# Fitting a two-helix minibinder to a BFN domain

How can a small protein cover a surface where greasy side chains lie among charged and polar ones? Burying hydrocarbon is favorable, but burying a polar group without a partner is costly. This is the problem posed by a site on a BFN domain-containing protein from Nostocales. All structures and binding effects below are computed by a model, not measured.

Target: MNNLQKSAFTLVIQPEEKIENRVYIIVNYLAKTYLESQWLITEIDATGLLGNRLTSILNNQENTTISSSDFLQLLQEEGQILDLEATLVKSSQEIITVFIRDGYSVDILGVTELLPVNVLNNCIQVDANLFDTQETEISQPKINVVYQKIA

Starting binder: MSSEEKREEKRKEYIRFLYRFLEQALEKLSDFVEENRDTIFSSKENTEEFFKLLNEVYIFIDYLSHVQ

Computed backbone of the complex, before any changes:
Amino acid sequence: MNNLQKSAFTLVIQPEEKIENRVYIIVNYLAKTYLESQWLITEIDATGLLGNRLTSILNNQENTTISSSDFLQLLQEEGQILDLEATLVKSSQEIITVFIRDGYSVDILGVTELLPVNVLNNCIQVDANLFDTQETEISQPKINVVYQKIA
Amino acid sequence: MSSEEKREEKRKEYIRFLYRFLEQALEKLSDFVEENRDTIFSSKENTEEFFKLLNEVYIFIDYLSHVQ
Repeated sequence: MNNLQKSAFTLVIQPEEKIENRVYIIVNYLAKTYLESQWLITEIDATGLLGNRLTSILNNQENTTISSSDFLQLLQEEGQILDLEATLVKSSQEIITVFIRDGYSVDILGVTELLPVNVLNNCIQVDANLFDTQETEISQPKINVVYQKIA
Repeated sequence: MSSEEKREEKRKEYIRFLYRFLEQALEKLSDFVEENRDTIFSSKENTEEFFKLLNEVYIFIDYLSHVQ
């Protein structure tokens, strides 16, 4: 098994793009590429029929998987996702994680070279280390360092 | 933890995360300026990169403004 090189992107806010649509595009592309894959849902908070279905899935088990087909159907339902953390798993390997945060931003982490330019349209690359789950012992003053360099 | 408390904690985590994005954007801009101090506006490529990096700083400031 080759070591996976992780990278990360965040979607620049597009006033005319519903963020659930971008997640749909990502999931749909990967569904065509990774047959027999499942999405592990580790965080969900949503409204509407979408919210009822996805929240119910999580409440039945702590970390629940769904097929890409089911995920795509749910992403087309009425509702707004406020928080989502969903990871594509293939052969017990985590490939790409998609985040929705505060009903506002979409982040993508993982083997993102698998995603073509049109799927990553209007995204900015960010340091994948920013997504490490360590509690932020990075307490302070990177802002101070950057300020001194600029000034 | 109540659902209200969970929502509040998620929002605090998100704000901290956005500050880390802003720090990265500022560091990239600072590094570019340090490397190219006298040549930022000497070529189309350098000028475009400078404004791209500056725009990324603005974008993450805008993210923060939406959560406040």

In the 68-residue binder, helix 1 runs from the target's acidic D45 and D83, past R101, to the hydrophobic V126, L130 and F131. Helix 2 lies against target T10, V12, Y104 and I124. Mutations are always in the binder, and each variant is compared with its parent, the best design so far.

## 1. Positions 21 and 64

Problem: What happens with F21L in helix 1 and L64I in helix 2?

Solution: The pair is predicted to be beneficial and becomes the parent. L21 keeps the phenylalanine's contacts with target V126 and L130 but gives up T10 and F131, while binder F17 now reaches target D107. Position 64 has no lasting contact either way. Leucine may fit more comfortably, though neither mutation is tested alone.

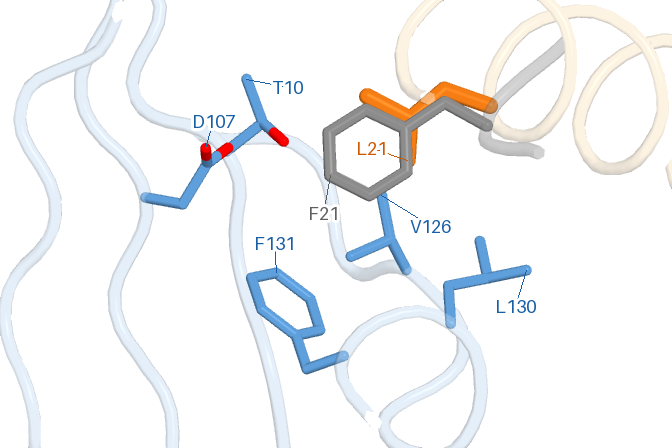
F21L, with the old side chain in gray, the new in orange, and target T10, V126, L130 and F131 in blue. These views use one predicted model apiece and draw its polar contacts as dashes; some don't hold up in repeat predictions, and the text doesn't count them.

## 2. Positions 11, 17, 21 and 62

Problem: How does the binder fare with R11Y, F17M, L21I and D62E?

Solution: These are predicted to be strongly deleterious, so the parent stays. Y11 gains packing on target D102 and Y104, I21 keeps leucine's partners, and E62 makes no stable contact. M17 retains target R101 and F131 but loses D107 and L130. The binder shifts, and its Y63 and H66 leave target Y104. Losing the ring at 17 is one plausible cause.

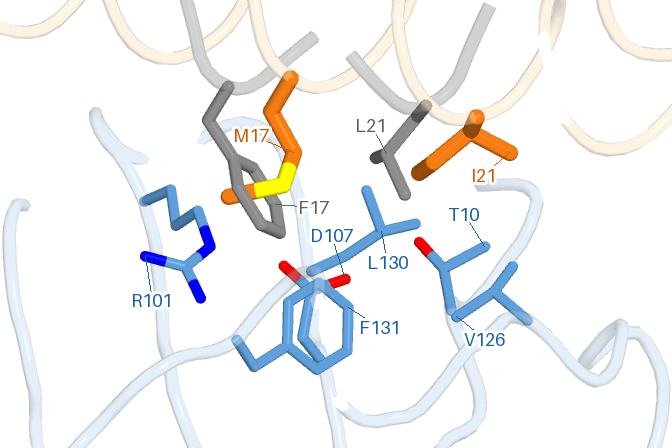
F17M and L21I near target R101, V126, L130 and F131.

## 3. Positions 11, 17, 21 and 59

Problem: What follows from R11L, F17L, L21W and I59A?

Solution: The set is predicted to be highly deleterious and is dropped. The model cannot place this binder reliably, so its contacts are unknown. Tryptophan might crowd target V126 and L130, while the smaller L17 and A59 might leave hydrophobic surface uncovered.

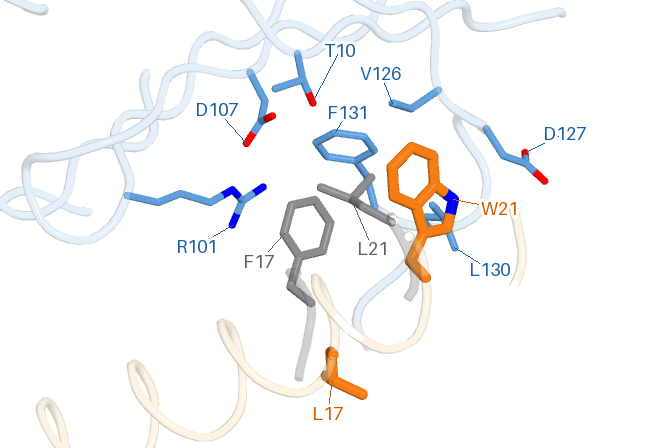
F17L and L21W overlaid on the parent's pose, near target R101, V126, L130 and F131.

## 4. Positions 6, 14, 24 and 67

Problem: What do K6S, Y14W, Q24D and V67L do together?

Solution: A large deleterious effect is predicted, and the parent remains. No trustworthy pose emerges. In the parent, binder Y14 hydrogen-bonds to target S105, and binder Q24 to the backbone of target D127. Tryptophan removes the hydroxyl, and aspartate would bring negative charge near D127; either could contribute.

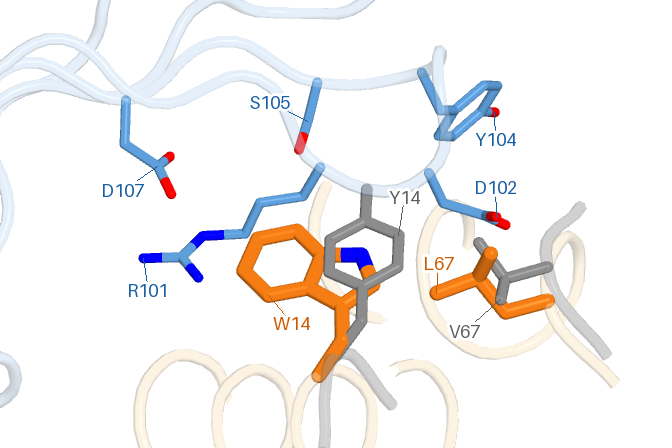
Y14W and V67L beside target R101, D102, Y104 and S105.

## 5. Position 63

Problem: What is the effect of Y63W in helix 2?

Solution: Alone, it is predicted to be deleterious and is not kept. Tyrosine hydrogen-bonds to the backbone of target L11 and rests against Y104 and S105. Tryptophan loses that bond and lies against target T10, V12 and S105. The binder moves, separating its I59 from target V12, which suggests the double ring fits this partly polar spot poorly.

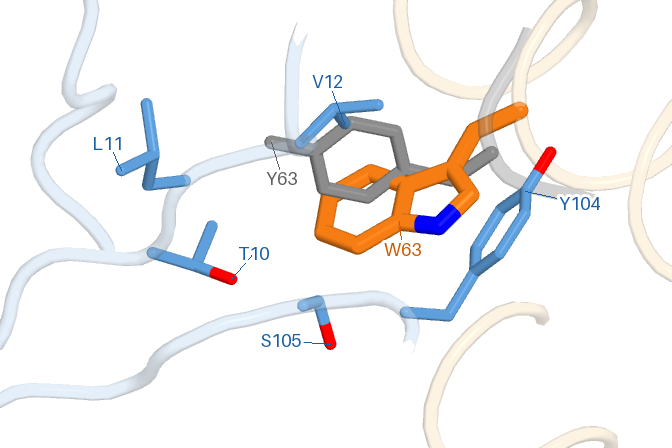
Y63W near target T10, L11, V12, Y104 and S105, with the parent overlaid on the new pose.

## 6. Position 65

Problem: What does S65K, also in helix 2, do?

Solution: The mutation is predicted to be neutral, and the parent is retained. Neither serine nor lysine engages the target consistently, so the added charge presumably has little to act on.

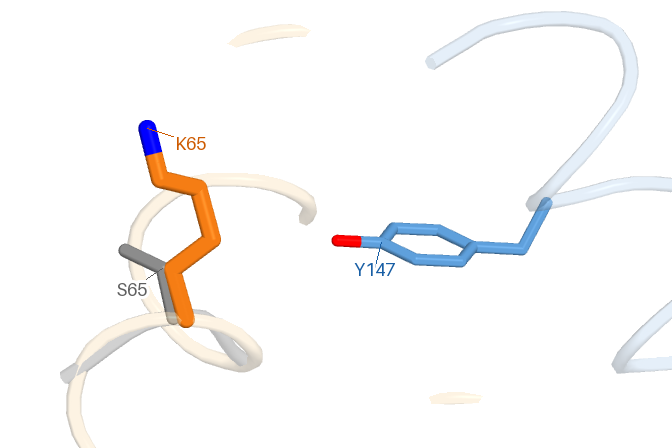
S65K and target Y147, with the parent overlaid on the new pose.

## 7. Positions 14 and 24

Problem: How does Y14W fare alongside Q24E?

Solution: This pair is predicted to be strongly deleterious and is discarded. The binder's placement is uncertain. As in variant 4, a bulkier ring near target R101 and D102 accompanies an acid near target D127. Crowding and repulsion are both possible, and these variants cannot separate them.

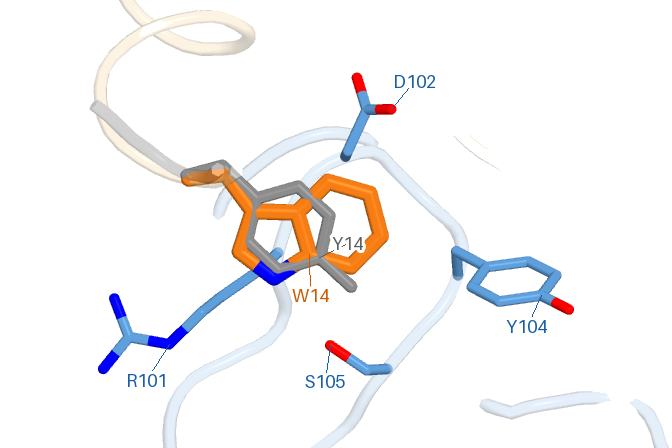
Y14W overlaid on the parent's pose, near target R101, D102, Y104 and S105.

## 8. Position 67

Problem: What comes of V67G, near the binder's C-terminus?

Solution: Glycine is predicted to be deleterious, so valine stays. V67 only grazes target D102 and Y104, and G67 makes no lasting contact. Binder F17 also loses target D107. These small changes explain little; glycine may loosen the end of helix 2.

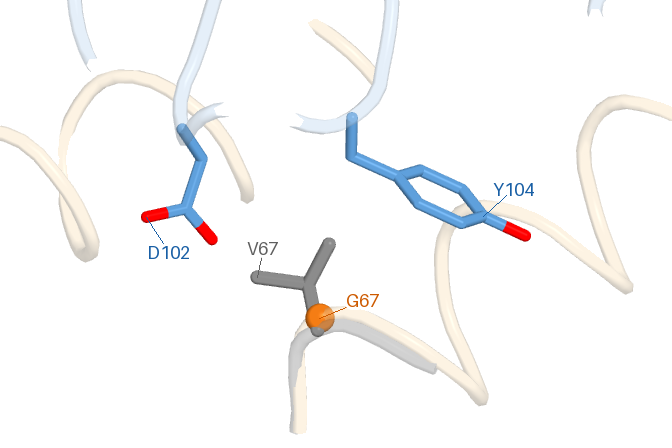
V67G beside target D102 and Y104.

## 9. Positions 9, 14, 33 and 63

Problem: What results from E9K, Y14N, V33I and Y63D?

Solution: The combination is predicted to be severely deleterious and is set aside. It yields no dependable pose. Binder positions 9 and 33 lie outside the parent's interface, whereas both tyrosines pack and hydrogen-bond there. Shortening both at once may remove too much contact.

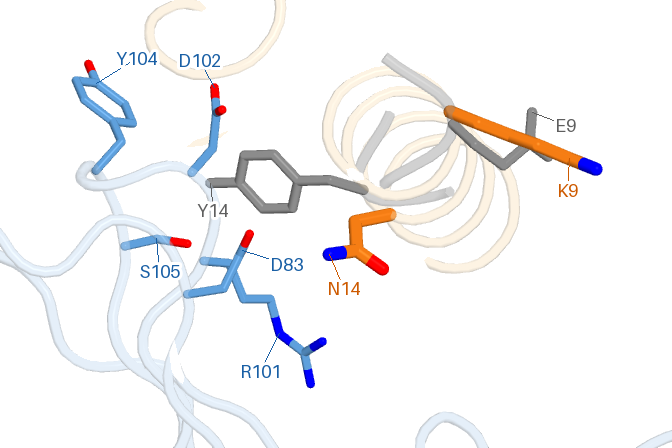
Y14N and E9K overlaid on the parent's pose, with target D83, R101, D102 and S105.

## 10. Positions 7 and 63

Problem: How do R7D and Y63F affect the design?

Solution: They are predicted to be strongly deleterious, leaving the parent in place. Binder R7 forms salt bridges with target D45 and D83; aspartate loses both and puts a like charge near D45. F63 still packs on target Y104 and S105 and adds T10, but has no hydroxyl for the L11 backbone. The pose shifts. Charge reversal is a likely cause, though it is not isolated.

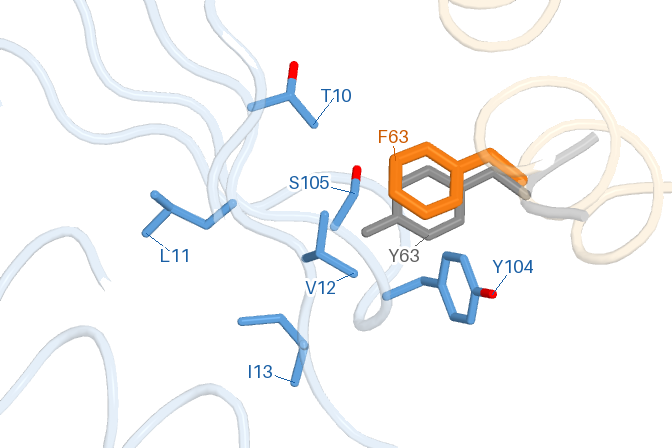
Y63F among target T10, L11, Y104 and S105.

## 11. Position 18

Problem: What does L18Y do in helix 1?

Solution: This mutation is predicted to be beneficial and gives the new parent. Leucine has no regular target partner. Tyrosine lies against target R101 and S105, hydrogen-bonding to the backbone of R101 and to S105. The binder repositions: its Y14 trades a hydrogen bond with target S105 for one with D83, and its Y63 releases the target L11 backbone. A ring with a polar tip seems to suit this spot by supplying both packing and hydrogen bonds.

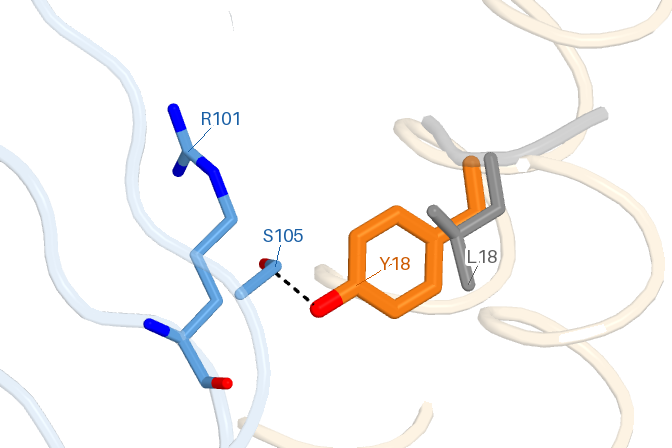
L18Y beside target R101 and S105.

## 12. Positions 3, 26, 28 and 62

Problem: What is the result of S3Y, L26E, K28R and D62K?

Solution: Together they are predicted to be beneficial, and all enter the parent. Y3 packs against and hydrogen-bonds to target D45, where serine had no steady partner. E26 stays clear of the target, and R28 only brushes target I124 and Q125. K62 gives up aspartate's hydrogen bond to target Y104, while binder R7 gains packing on target L82. Y3 may help by extending the interface, but the credit belongs to the group.

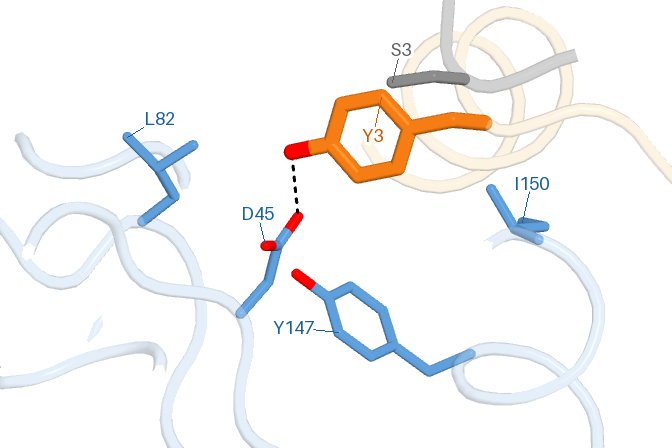
S3Y near target D45, L82, Y147 and I150.

## 13. Positions 14 and 63

Problem: What happens when Y14N is paired with Y63R?

Solution: The exchange is predicted to be neutral and is not adopted. N14 keeps the hydrogen bond to target D83 and adds one to R101, though it packs less. R63 keeps the bond to target T10 and adds one to the L11 backbone. Binder R20 and L21 lose their packing on target L130, so gains may offset losses. Y14N also appears in variant 9, but with a different parent and companions.

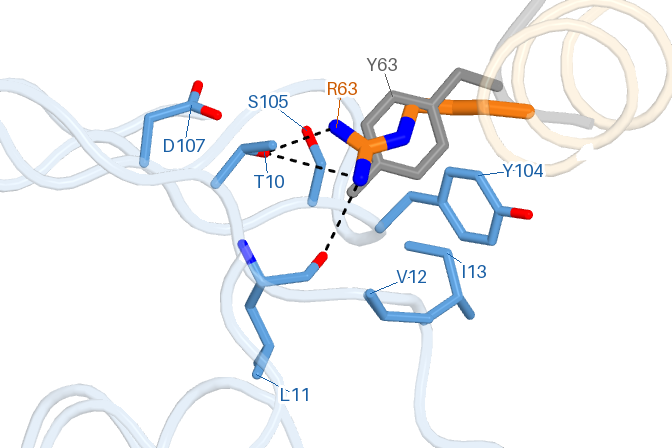
Y63R among target T10, L11, Y104 and S105.

## 14. Position 59

Problem: What is the effect of I59V in helix 2?

Solution: A neutral effect is predicted, and isoleucine stays. Although the pose shifts, valine covers the same target residues, V12 and I124. Either branched hydrophobic side chain apparently serves.

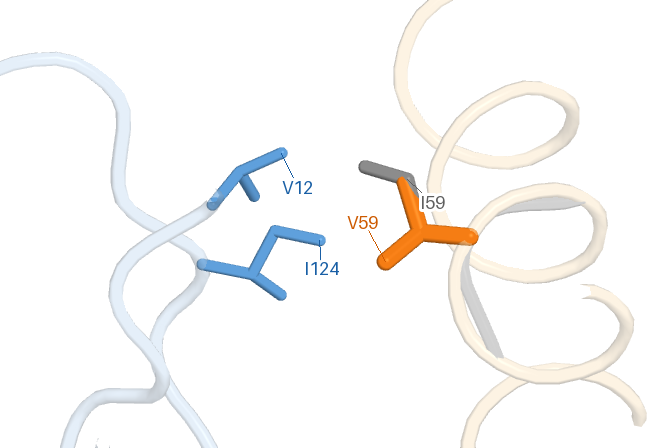
I59V against target V12 and I124, with the parent overlaid on the new pose.

## 15. Position 16

Problem: How does R16H fare in helix 1?

Solution: It is predicted to be neutral, so the parent is unchanged. Arginine has only marginal contact with target E135, and histidine has none that lasts. There seems to be little to lose here.

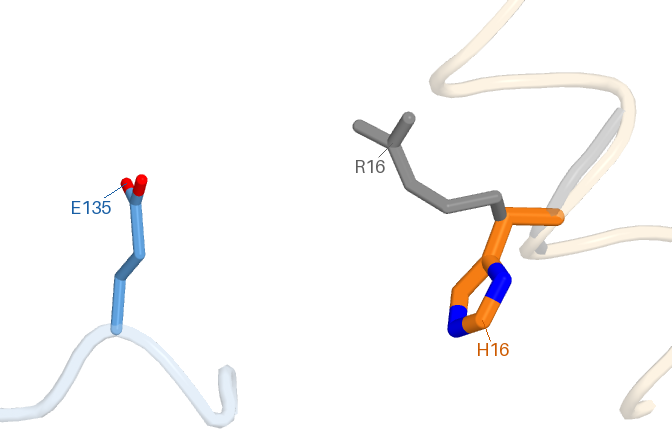
R16H near target E135.

## 16. Positions 24 and 56

Problem: What do Q24R and E56W produce?

Solution: The two are predicted to be deleterious and are not carried forward. R24 leaves target D127 to hydrogen-bond with the backbone of L130 and D132. W56 leaves glutamate's partner, target I124, to pack on V126, D127 and L130 and bond to the Q125 backbone. As the pose shifts, binder F17 and R20 lose packing on target L130, and binder Y18 on target S105. The new contacts may come at the expense of better ones.

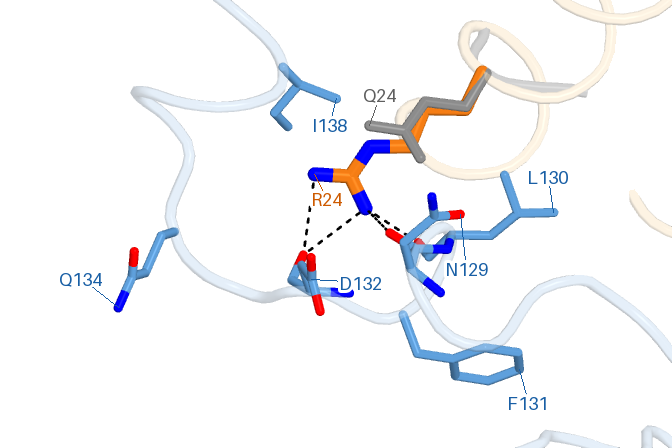
Q24R near target L130, F131 and D132, with the parent overlaid on the new pose.

## 17. Positions 17 and 62

Problem: What follows from F17E and K62M?

Solution: This variant is predicted to be strongly deleterious, and the parent stands. F17 covers target R101, L130 and F131, whereas glutamate only grazes R101, despite their opposite charges. M62, like lysine, scarcely reaches target Y104. Binder R11 gains a salt bridge with target D102, but lost hydrophobic packing at 17 probably outweighs it.

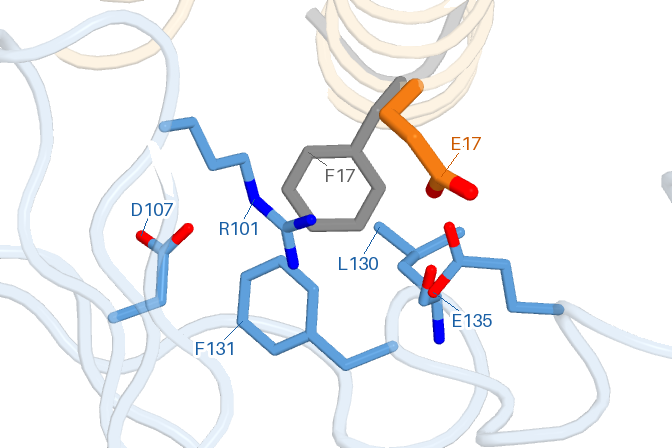
F17E near target R101, L130 and F131.

## What this target wants

The best design is variant 12, carrying S3Y, L18Y, F21L, L26E, K28R, D62K and L64I. Its interface is confidently modelled, and it is predicted to bind far better than the starting design.

Final binder: MSYEEKREEKRKEYIRFYYRLLEQAEERLSDFVEENRDTIFSSKENTEEFFKLLNEVYIFIKYISHVQ

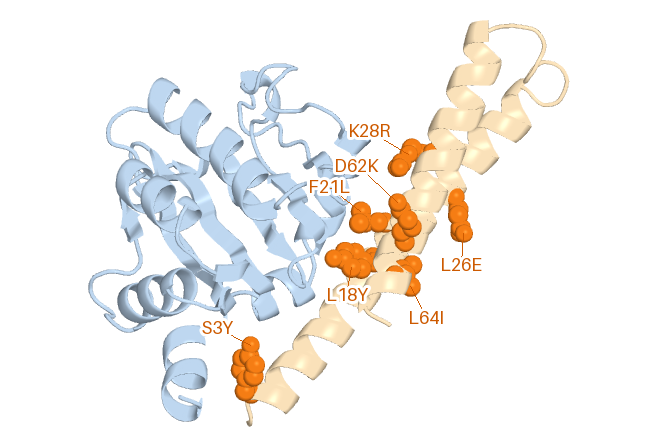
The final complex, with the target in pale blue, the binder in pale orange and the mutated side chains as orange spheres.

On helix 1, the predictions favor phenylalanine at 17 and leucine at 21 over the target's L130 patch, and a neutral glutamine at 24 beside target D127. Every variant replacing F17 or Q24 fares worse, though always with other mutations present. Tyrosine at 18, meeting target R101 and S105, is the only gain traced to a single mutation. The target's acids pair with binder R7 and K10 and accept hydrogen bonds from binder Y3 and Y14.

On helix 2, the predictions favor isoleucine or valine at 59, next to F60, covering target V12 and I124. Position 63 suits tyrosine, whose hydroxyl reaches target T10, although arginine is tolerated there together with N14. Positions 16 and 65 accept the changes tried.

The predictions argue against tryptophan at 63 and glycine at 67. Less certainly, because the mutations come in groups, they also argue against acids at 7, 17 and 24 and tryptophan at 14, 21 and 56.